Side-chain requirements of a nanobody designed against a Nostocales SPOR domain-containing protein

The target, a SPOR domain-containing protein from Nostocales or possibly one domain of it, has the sequence: MLNRQTKTYRTVLAPWAVVRWVSPTERIVIGRFRSRSDADGHLAVLQRLTPEADLRVIVDMEQD

The binder is a nanobody (VHH) of 118 residues, with the starting sequence: EVQLVESGGGLVQPGRSLTLSCAASGFTVSDYVMGWYRQAPGKQRELVAAIKGTRPDSADSVKGRFTISRDNAKNSIYLQMNSLRPEDTALYYCARIKFLPSDPPNVWGQGTQVTVSS

Predicted complex (target, then binder):
């Protein structure tokens, strides 16, 4: 049982992330994108749906 | 068990309207952020509209033309597309969007093709 696919290779190809900060030390990744423009567009829709949420676009090479 | 099934796509002329439907099973659509994405050839999927609670919103690229709605009795969401343009040609996906830490991963439908051409 050694056929393990990791999200690492796919995540590196899409370095722009929309993240939500749910507390000072906790965030979740909402989506990952190949371009900043795509990330900005996604954030804009979600931010209007949830004006109170702390949503940000970051450059993130984080492994899933 | 969890499933999203899109319908309503087709070939339409520019300027016409089309309504997409998405029937959900295995979960209650009103409990989640639900959205419509589209993917044109060679591009990444783009969020075009989303609904949370009673608040809908549309992406700037389609604002004023596309409107998401939800029918809780039918456990379904819809995308009303007006004033269609050739650049709206894409495969349209219904999605349940992870937004809270406790939400399960995103769920996607199979997609329904919309082609806008004379």
């Amino acid at each position: 049982m050694l056929n393990r696919q990791t999200k690492t290779y796919r995540t590196v190809l899409a370095p722009w992330a929309v993240v939500r900060w749910v507390s000072p030390t906790e965030r979740i990744v909402i989506g990952r994108f190949r371009s900043r423009s795509d990330a900005d567009g996604h954030l804009a829709v979600l931010q209007r749906l949830t004006p109170e949420a702390d949503l940000r676009v970051i450059v993130d090479m984080e492994q899933d | 068990e969890v499933q999203l099934v899109e319908s309503g796509g087709g070939l339409v002329q520019p300027g016409r309207s089309l309504t997409l439907s998405c029937a959900a099973s295995g979960f209650t659509v009103s409990d989640y952020v639900m959205g419509w994405y589209r993917q044109a050839p060679g591009k990444q999927r783009e969020l075009v509209a989303a609904i949370k609670g009673t608040r809908p919103d549309s992406a700037d690229s389609v604002k004023g033309r596309f409107t998401i709605s939800r029918d809780n009795a039918k456990n379904s969401i819809y995308l009303q597309m007006n004033s269609l343009r050739p650049e709206d040609t894409a495969l349209y996906y219904c999605a349940r969007i992870k937004f809270l830490p406790s939400d399960p991963p995103n769920v996607w439908g199979q997609g329904t093709q919309v082609t806008v051409s004379s």

The site combines a target helix, bearing His42, Val45, Leu46, Arg48 and Leu49 and followed by Thr50, with strands that present Arg20, Val22, Ile28 and Ile30. The nanobody meets the helix mainly through its framework and CDR2, and reaches these strand residues through CDR3. Numbering is sequential along each chain and follows no antibody scheme. All structures and effects on binding are computed, not measured.

The first design carries Lys52Arg, at a CDR2 lysine that rests against target Thr50. Predicted binding is essentially unchanged, and the lysine stays. The arginine adds packing and a backbone hydrogen bond at target Leu49, plus a salt bridge to target Glu52, but the cost of desolvating these polar groups may cancel the gain.

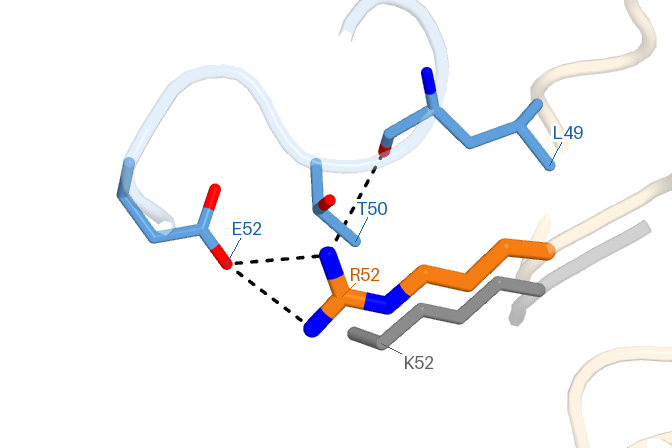
Lys52Arg with target Leu49, Thr50 and Glu52, showing the old side chain in gray, the new one in orange and target residues in blue. These views use one predicted model apiece and draw its polar contacts as dashes; the text goes by what most predictions agree on, which may be fewer bonds.

Phe99Ser alters a CDR3 residue that contacts target Arg20, Ile30, Leu46, Thr50 and Leu55 and hydrogen-bonds to Arg20 through its backbone. The change is predicted to diminish binding. No reliable pose emerges, plausibly because a small hydroxyl side chain cannot cover this largely nonpolar patch.

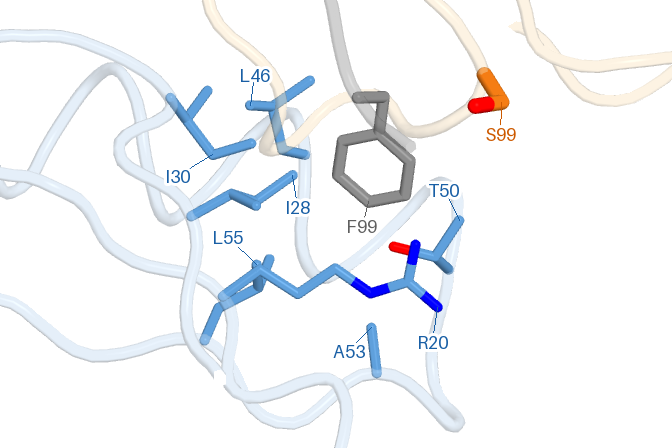
Phe99Ser laid onto the earlier pose, with target residues including Arg20, Ile30 and Leu46.

Phe99Glu replaces the same ring with a carboxylate, and the design is a poorer predicted binder than the start. Its placement is uncertain. Although glutamate could in principle pair with target Arg20, burying a charge among the neighboring aliphatic residues probably costs more.

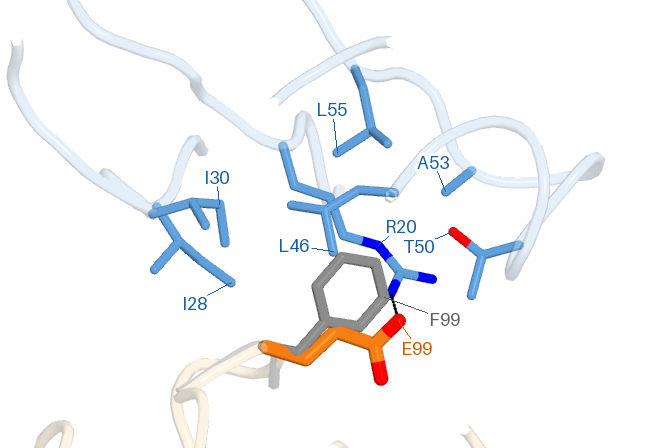
Phe99Glu among target residues including Arg20, Ile30 and Leu55.

In CDR2, Ile51Tyr changes a residue that only grazes target Leu49. Predicted binding is reduced, and the complex cannot be modelled with confidence. This position usually faces the nanobody core, so a larger ring may disturb the support for CDR2.

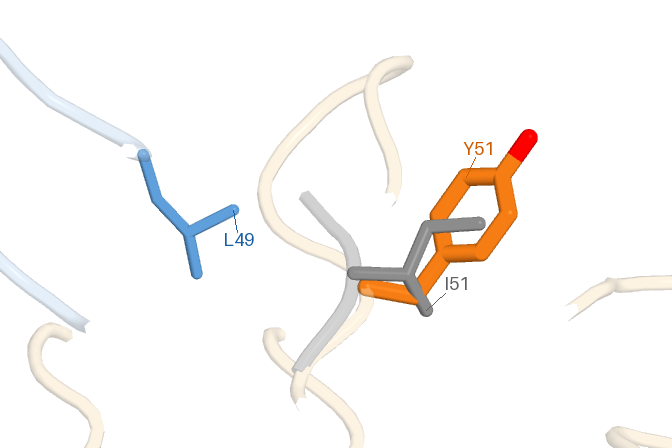
Ile51Tyr laid onto the earlier pose, beside target Leu49.

Asp57Ala removes a CDR2 carboxylate that lies against target Arg48 and Leu49 and forms a salt bridge with the former. The change is predicted to boost binding, and this becomes the best design so far. Alanine loses the salt bridge but still touches both residues, and binder Ala50 now meets target Leu49. A small, uncharged side chain may let CDR2 settle closer to the helix.

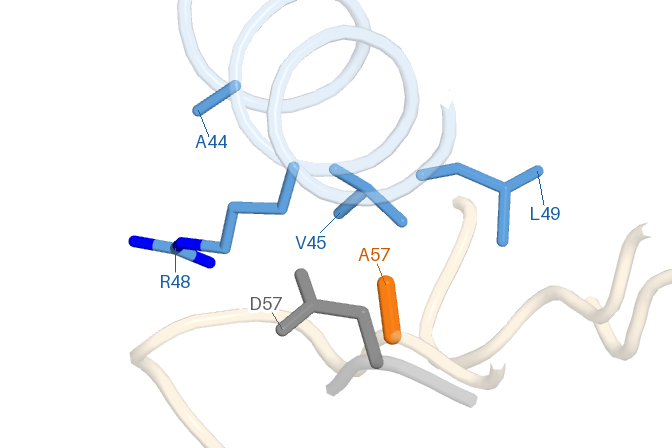
Asp57Ala with target Ala44, Val45, Arg48 and Leu49.

On this background, Ala50Ile enlarges the binder alanine that now sits against target Leu49. It is predicted to impair binding severely. No dependable pose is found, which suggests that there is too little room for a branched side chain.

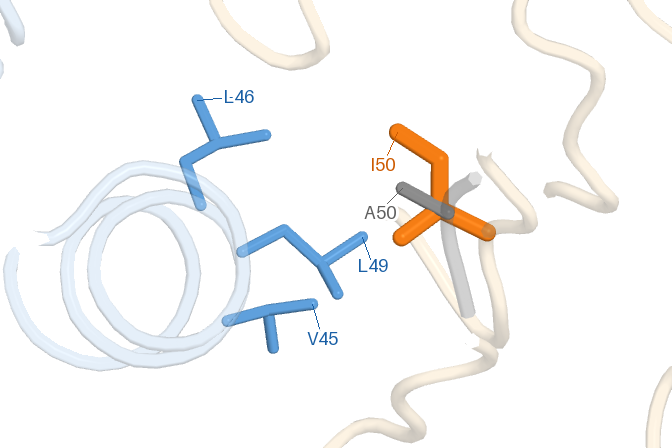
Ala50Ile with target Val45, Leu46 and Leu49.

Phe99Ala truncates the CDR3 ring, which in the best design so far reaches target Ala53 as well as its earlier partners. Predicted binding is reduced. The alanine merely brushes target Arg20, Ile28 and Ile30. Since no polar group is introduced, lost nonpolar bulk appears sufficient to explain a decline here.

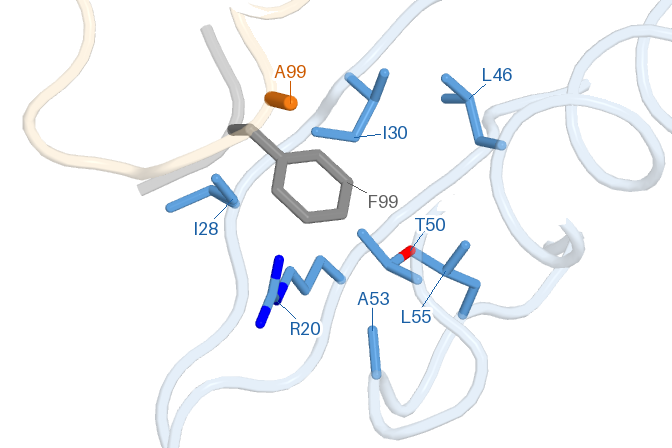
Phe99Ala with target residues including Arg20, Ile28 and Ile30.

Ala50His puts an imidazole in place of the binder methyl group facing target Leu49. The result is a far poorer predicted binder, with no well-defined arrangement on the target. As with isoleucine, crowding against the helix is a likely cause.

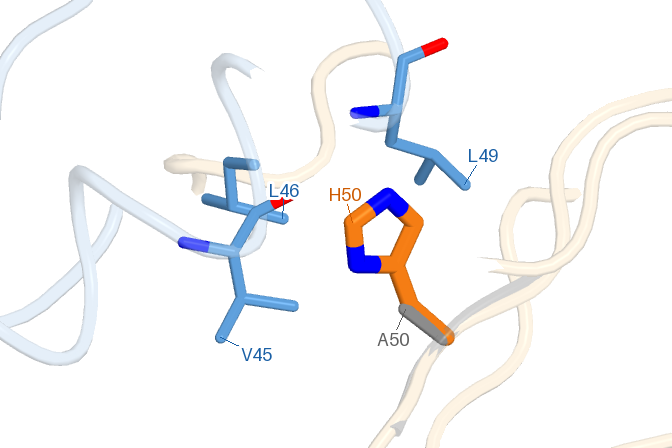
Ala50His laid onto the earlier pose, with target Val45, Leu46 and Leu49.

Ile51Thr brings a smaller, more polar residue to the CDR2 position that skims target Leu49. The change is predicted to be very harmful, and the binding mode is left unresolved. Because both a larger and a smaller substitute fare badly, isoleucine probably matters for its fit within the nanobody itself.

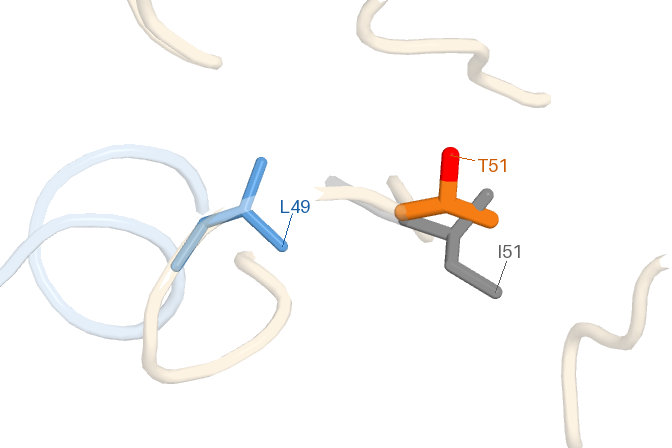
Ile51Thr laid onto the earlier pose, beside target Leu49.

Ala50Asp places a charge at the binder's contact with target Leu49. Predicted binding is greatly reduced, again without a trustworthy pose. All three substitutes are larger than alanine, so size may be the shared problem, compounded here by a carboxylate facing a hydrophobic surface.

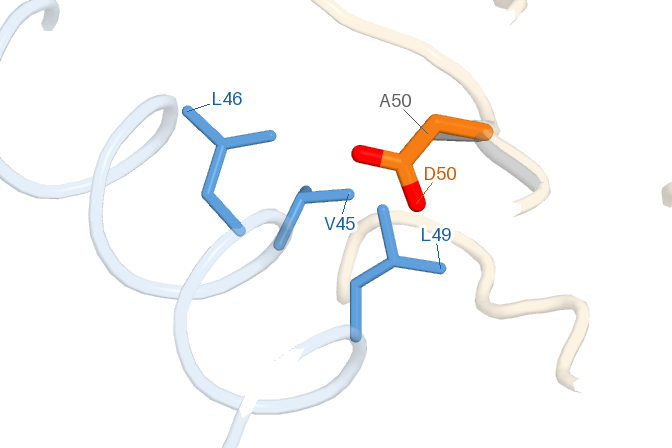
Ala50Asp laid onto the earlier pose, with target Val45, Leu46 and Leu49.

Leu100Arg changes a CDR3 residue in only marginal contact with target Arg20 and Ile28. It is predicted to improve binding, making Asp57Ala + Leu100Arg the best design so far. The arginine is just as peripheral, so its own contacts do not explain the gain. Elsewhere, binder Lys63 is no longer close to target Arg48, which may relieve some repulsion.

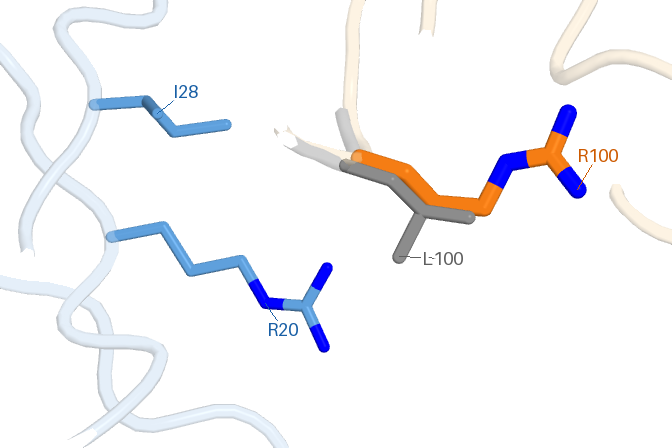
Leu100Arg with target Arg20 and Ile28.

Ser58Tyr alters a CDR2 residue whose backbone hydrogen-bonds to target Arg48. The change is predicted to be harmless but offers no clear gain and is not kept. The bond persists, as expected of a main-chain interaction. Binder Ala57 gains contact with target Val45 while binder Lys63 again approaches target Arg48, and these shifts may offset each other.

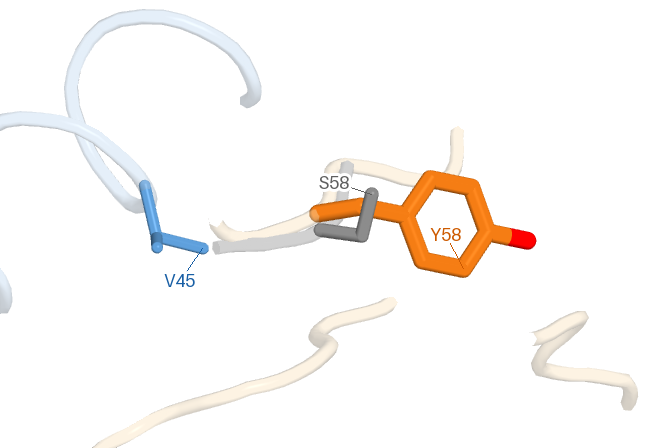
Ser58Tyr with target Val45.

Phe99Gln substitutes an amide for the ring, which at this stage lies against target Arg20, Ile30, Thr50 and Leu55. This is predicted to diminish binding sharply, and the nanobody cannot be placed reliably. Glutamine offers length, but presumably not the broad nonpolar face that the patch requires.

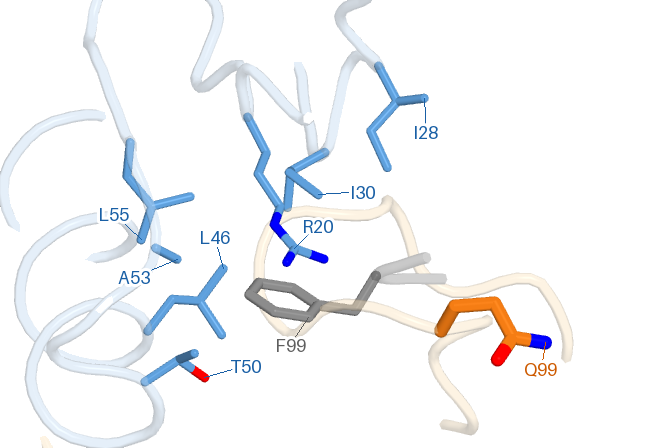
Phe99Gln laid onto the earlier pose, with target residues including Arg20, Ile30, Thr50 and Leu55.

Ala57Ser adds a hydroxyl to the binder residue beside target Arg48 and Leu49. Predicted binding is about the same, so alanine is retained. Serine touches target Val45 and hydrogen-bonds to its backbone, keeping the Leu49 contact while giving up Arg48. The apparently even trade fits a position that accepts small, neutral residues.

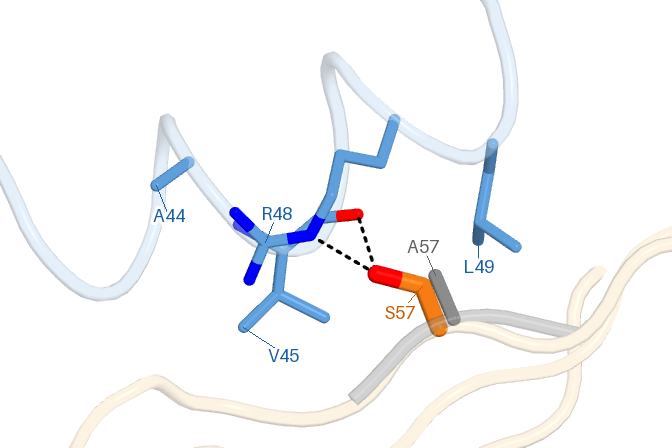
Ala57Ser with target Ala44, Val45, Arg48 and Leu49.

Phe99Asn introduces a shorter amide where the ring spans target Arg20, Ile30, Thr50 and Leu55. The design is a much poorer predicted binder and yields no convincing complex. Like every other replacement here, asparagine lacks the large hydrophobic surface that seems to anchor CDR3.

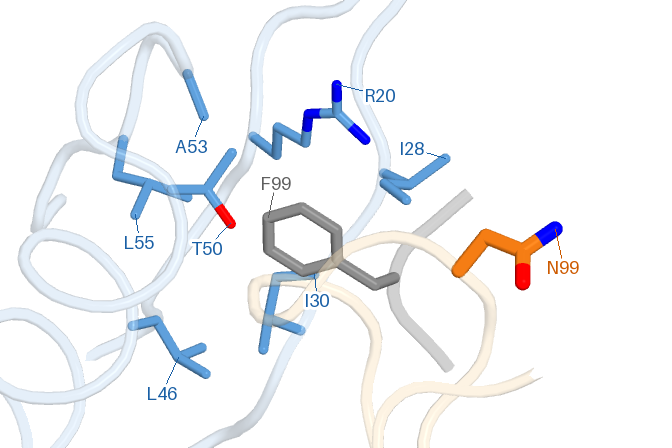
Phe99Asn laid onto the earlier pose, with target residues including Arg20, Ile30, Thr50 and Leu55.

Ala59Trp sets an indole at a CDR2 position that lightly touches target Val45 and Arg48. It is predicted to impair binding strongly. The tryptophan does lie against target Gly41 and Val45, but accommodating it may displace neighboring binder residues from their preferred fit on the helix.

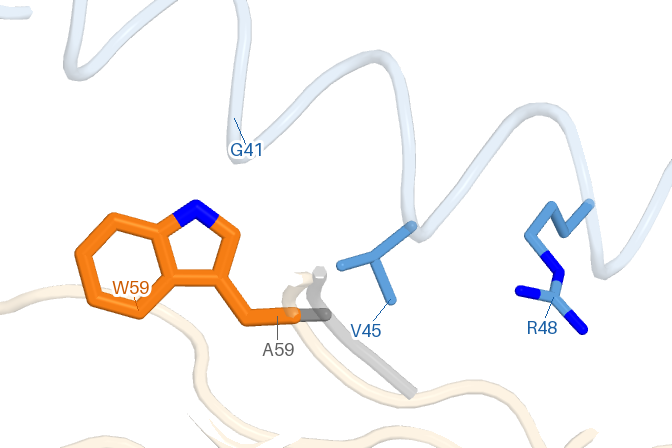
Ala59Trp with target Gly41, Val45 and Arg48.

Pro104Gly changes a CDR3 residue with no persistent contact with the target. Predicted binding is improved, and the change joins Asp57Ala + Leu100Arg in the best design so far. Glycine makes no lasting contact either, but binder Lys98 now meets target Ile28, while binder Phe99 loses target Ile30. The effect is probably indirect, with a freer backbone allowing the loop to reseat.

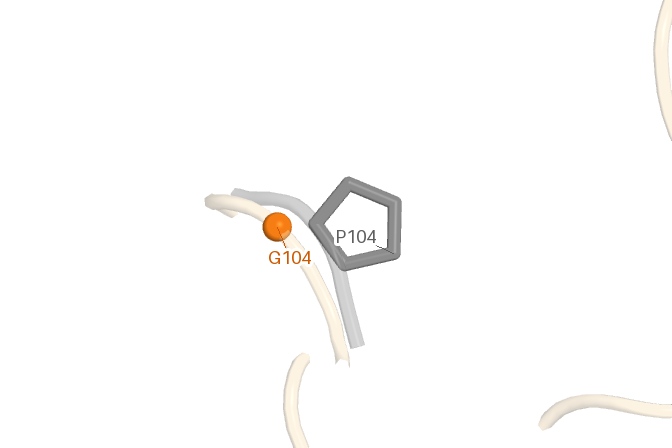
Pro104Gly, with no target residue near enough to be drawn.

Arg55Gln replaces a CDR2 arginine that contacts target Leu49 and Pro51 and hydrogen-bonds to the Leu49 backbone. Predicted binding is effectively unchanged, and arginine stays. Glutamine keeps only the packing against Leu49, which suggests that the other interactions and the charge contribute little overall.

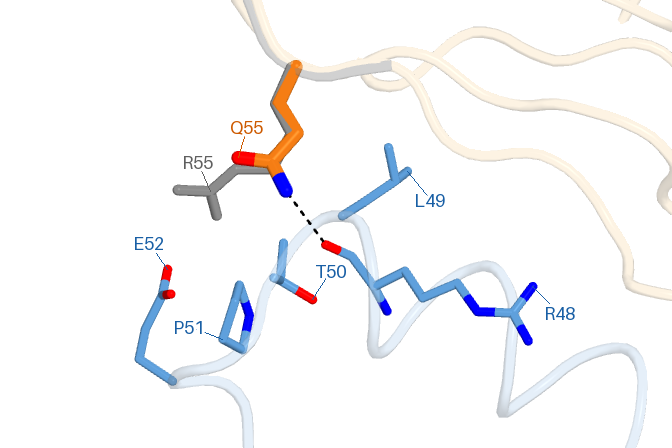
Arg55Gln with target Arg48, Leu49, Thr50, Pro51 and Glu52.

Pro101His alters the CDR3 proline that sits on target Val22, Glu26 and Ile28. The change is predicted to be harmful and is not carried forward. Histidine retains only the Ile28 contact, perhaps because the compact proline ring both fits the strand surface and holds the loop in shape.

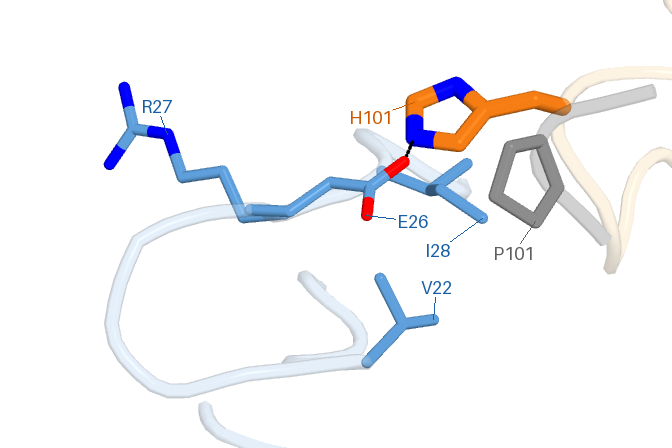
Pro101His with target Val22, Glu26, Arg27 and Ile28.

The best design overall is Asp57Ala + Leu100Arg + Pro104Gly. It is a far better predicted binder than the start, although its interface is modelled with only moderate confidence. Its sequence is: EVQLVESGGGLVQPGRSLTLSCAASGFTVSDYVMGWYRQAPGKQRELVAAIKGTRPASADSVKGRFTISRDNAKNSIYLQMNSLRPEDTALYYCARIKFRPSDGPNVWGQGTQVTVSS

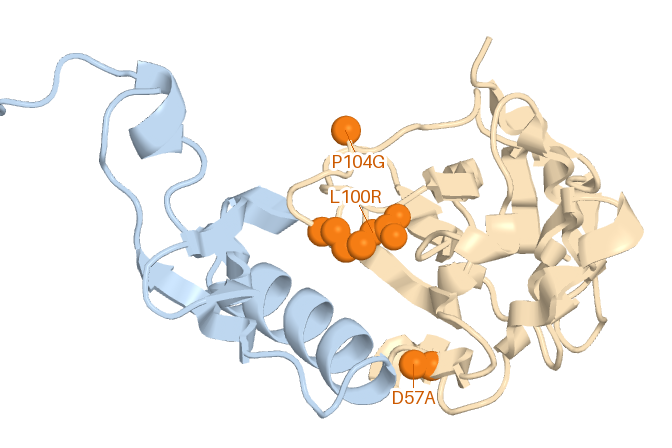
The final complex, with the target in pale blue, the binder in pale orange and the side chains changed by Asp57Ala + Leu100Arg + Pro104Gly as orange spheres.

Along the target helix, the predictions favor a close fit made with small CDR2 side chains: alanine at binder positions 50 and 59, and alanine or serine at 57, with Ile51 preserved as a likely internal support. Larger residues at 50 and tryptophan at 59 are strongly disfavored, whereas positions 52, 55 and 58 tolerate the changes examined. In the framework, binder Tyr37 and Leu47 cover the helix around target His42, binder Asp60 pairs with target Arg48, and binder Gln44 hydrogen-bonds to the backbone of target Arg32 and Arg34, though these positions are untested.

In CDR3, the predictions favor the hydrophobic ring of Phe99 beside target Arg20 and Thr50, and Pro101 against the strands, together with arginine at 100 and glycine at 104, which seem to act indirectly. Small, polar or charged replacements for Phe99 are best avoided. Across the site, an additional hydrogen bond or salt bridge does not by itself raise predicted binding, which appears to depend more on snug nonpolar packing without crowding.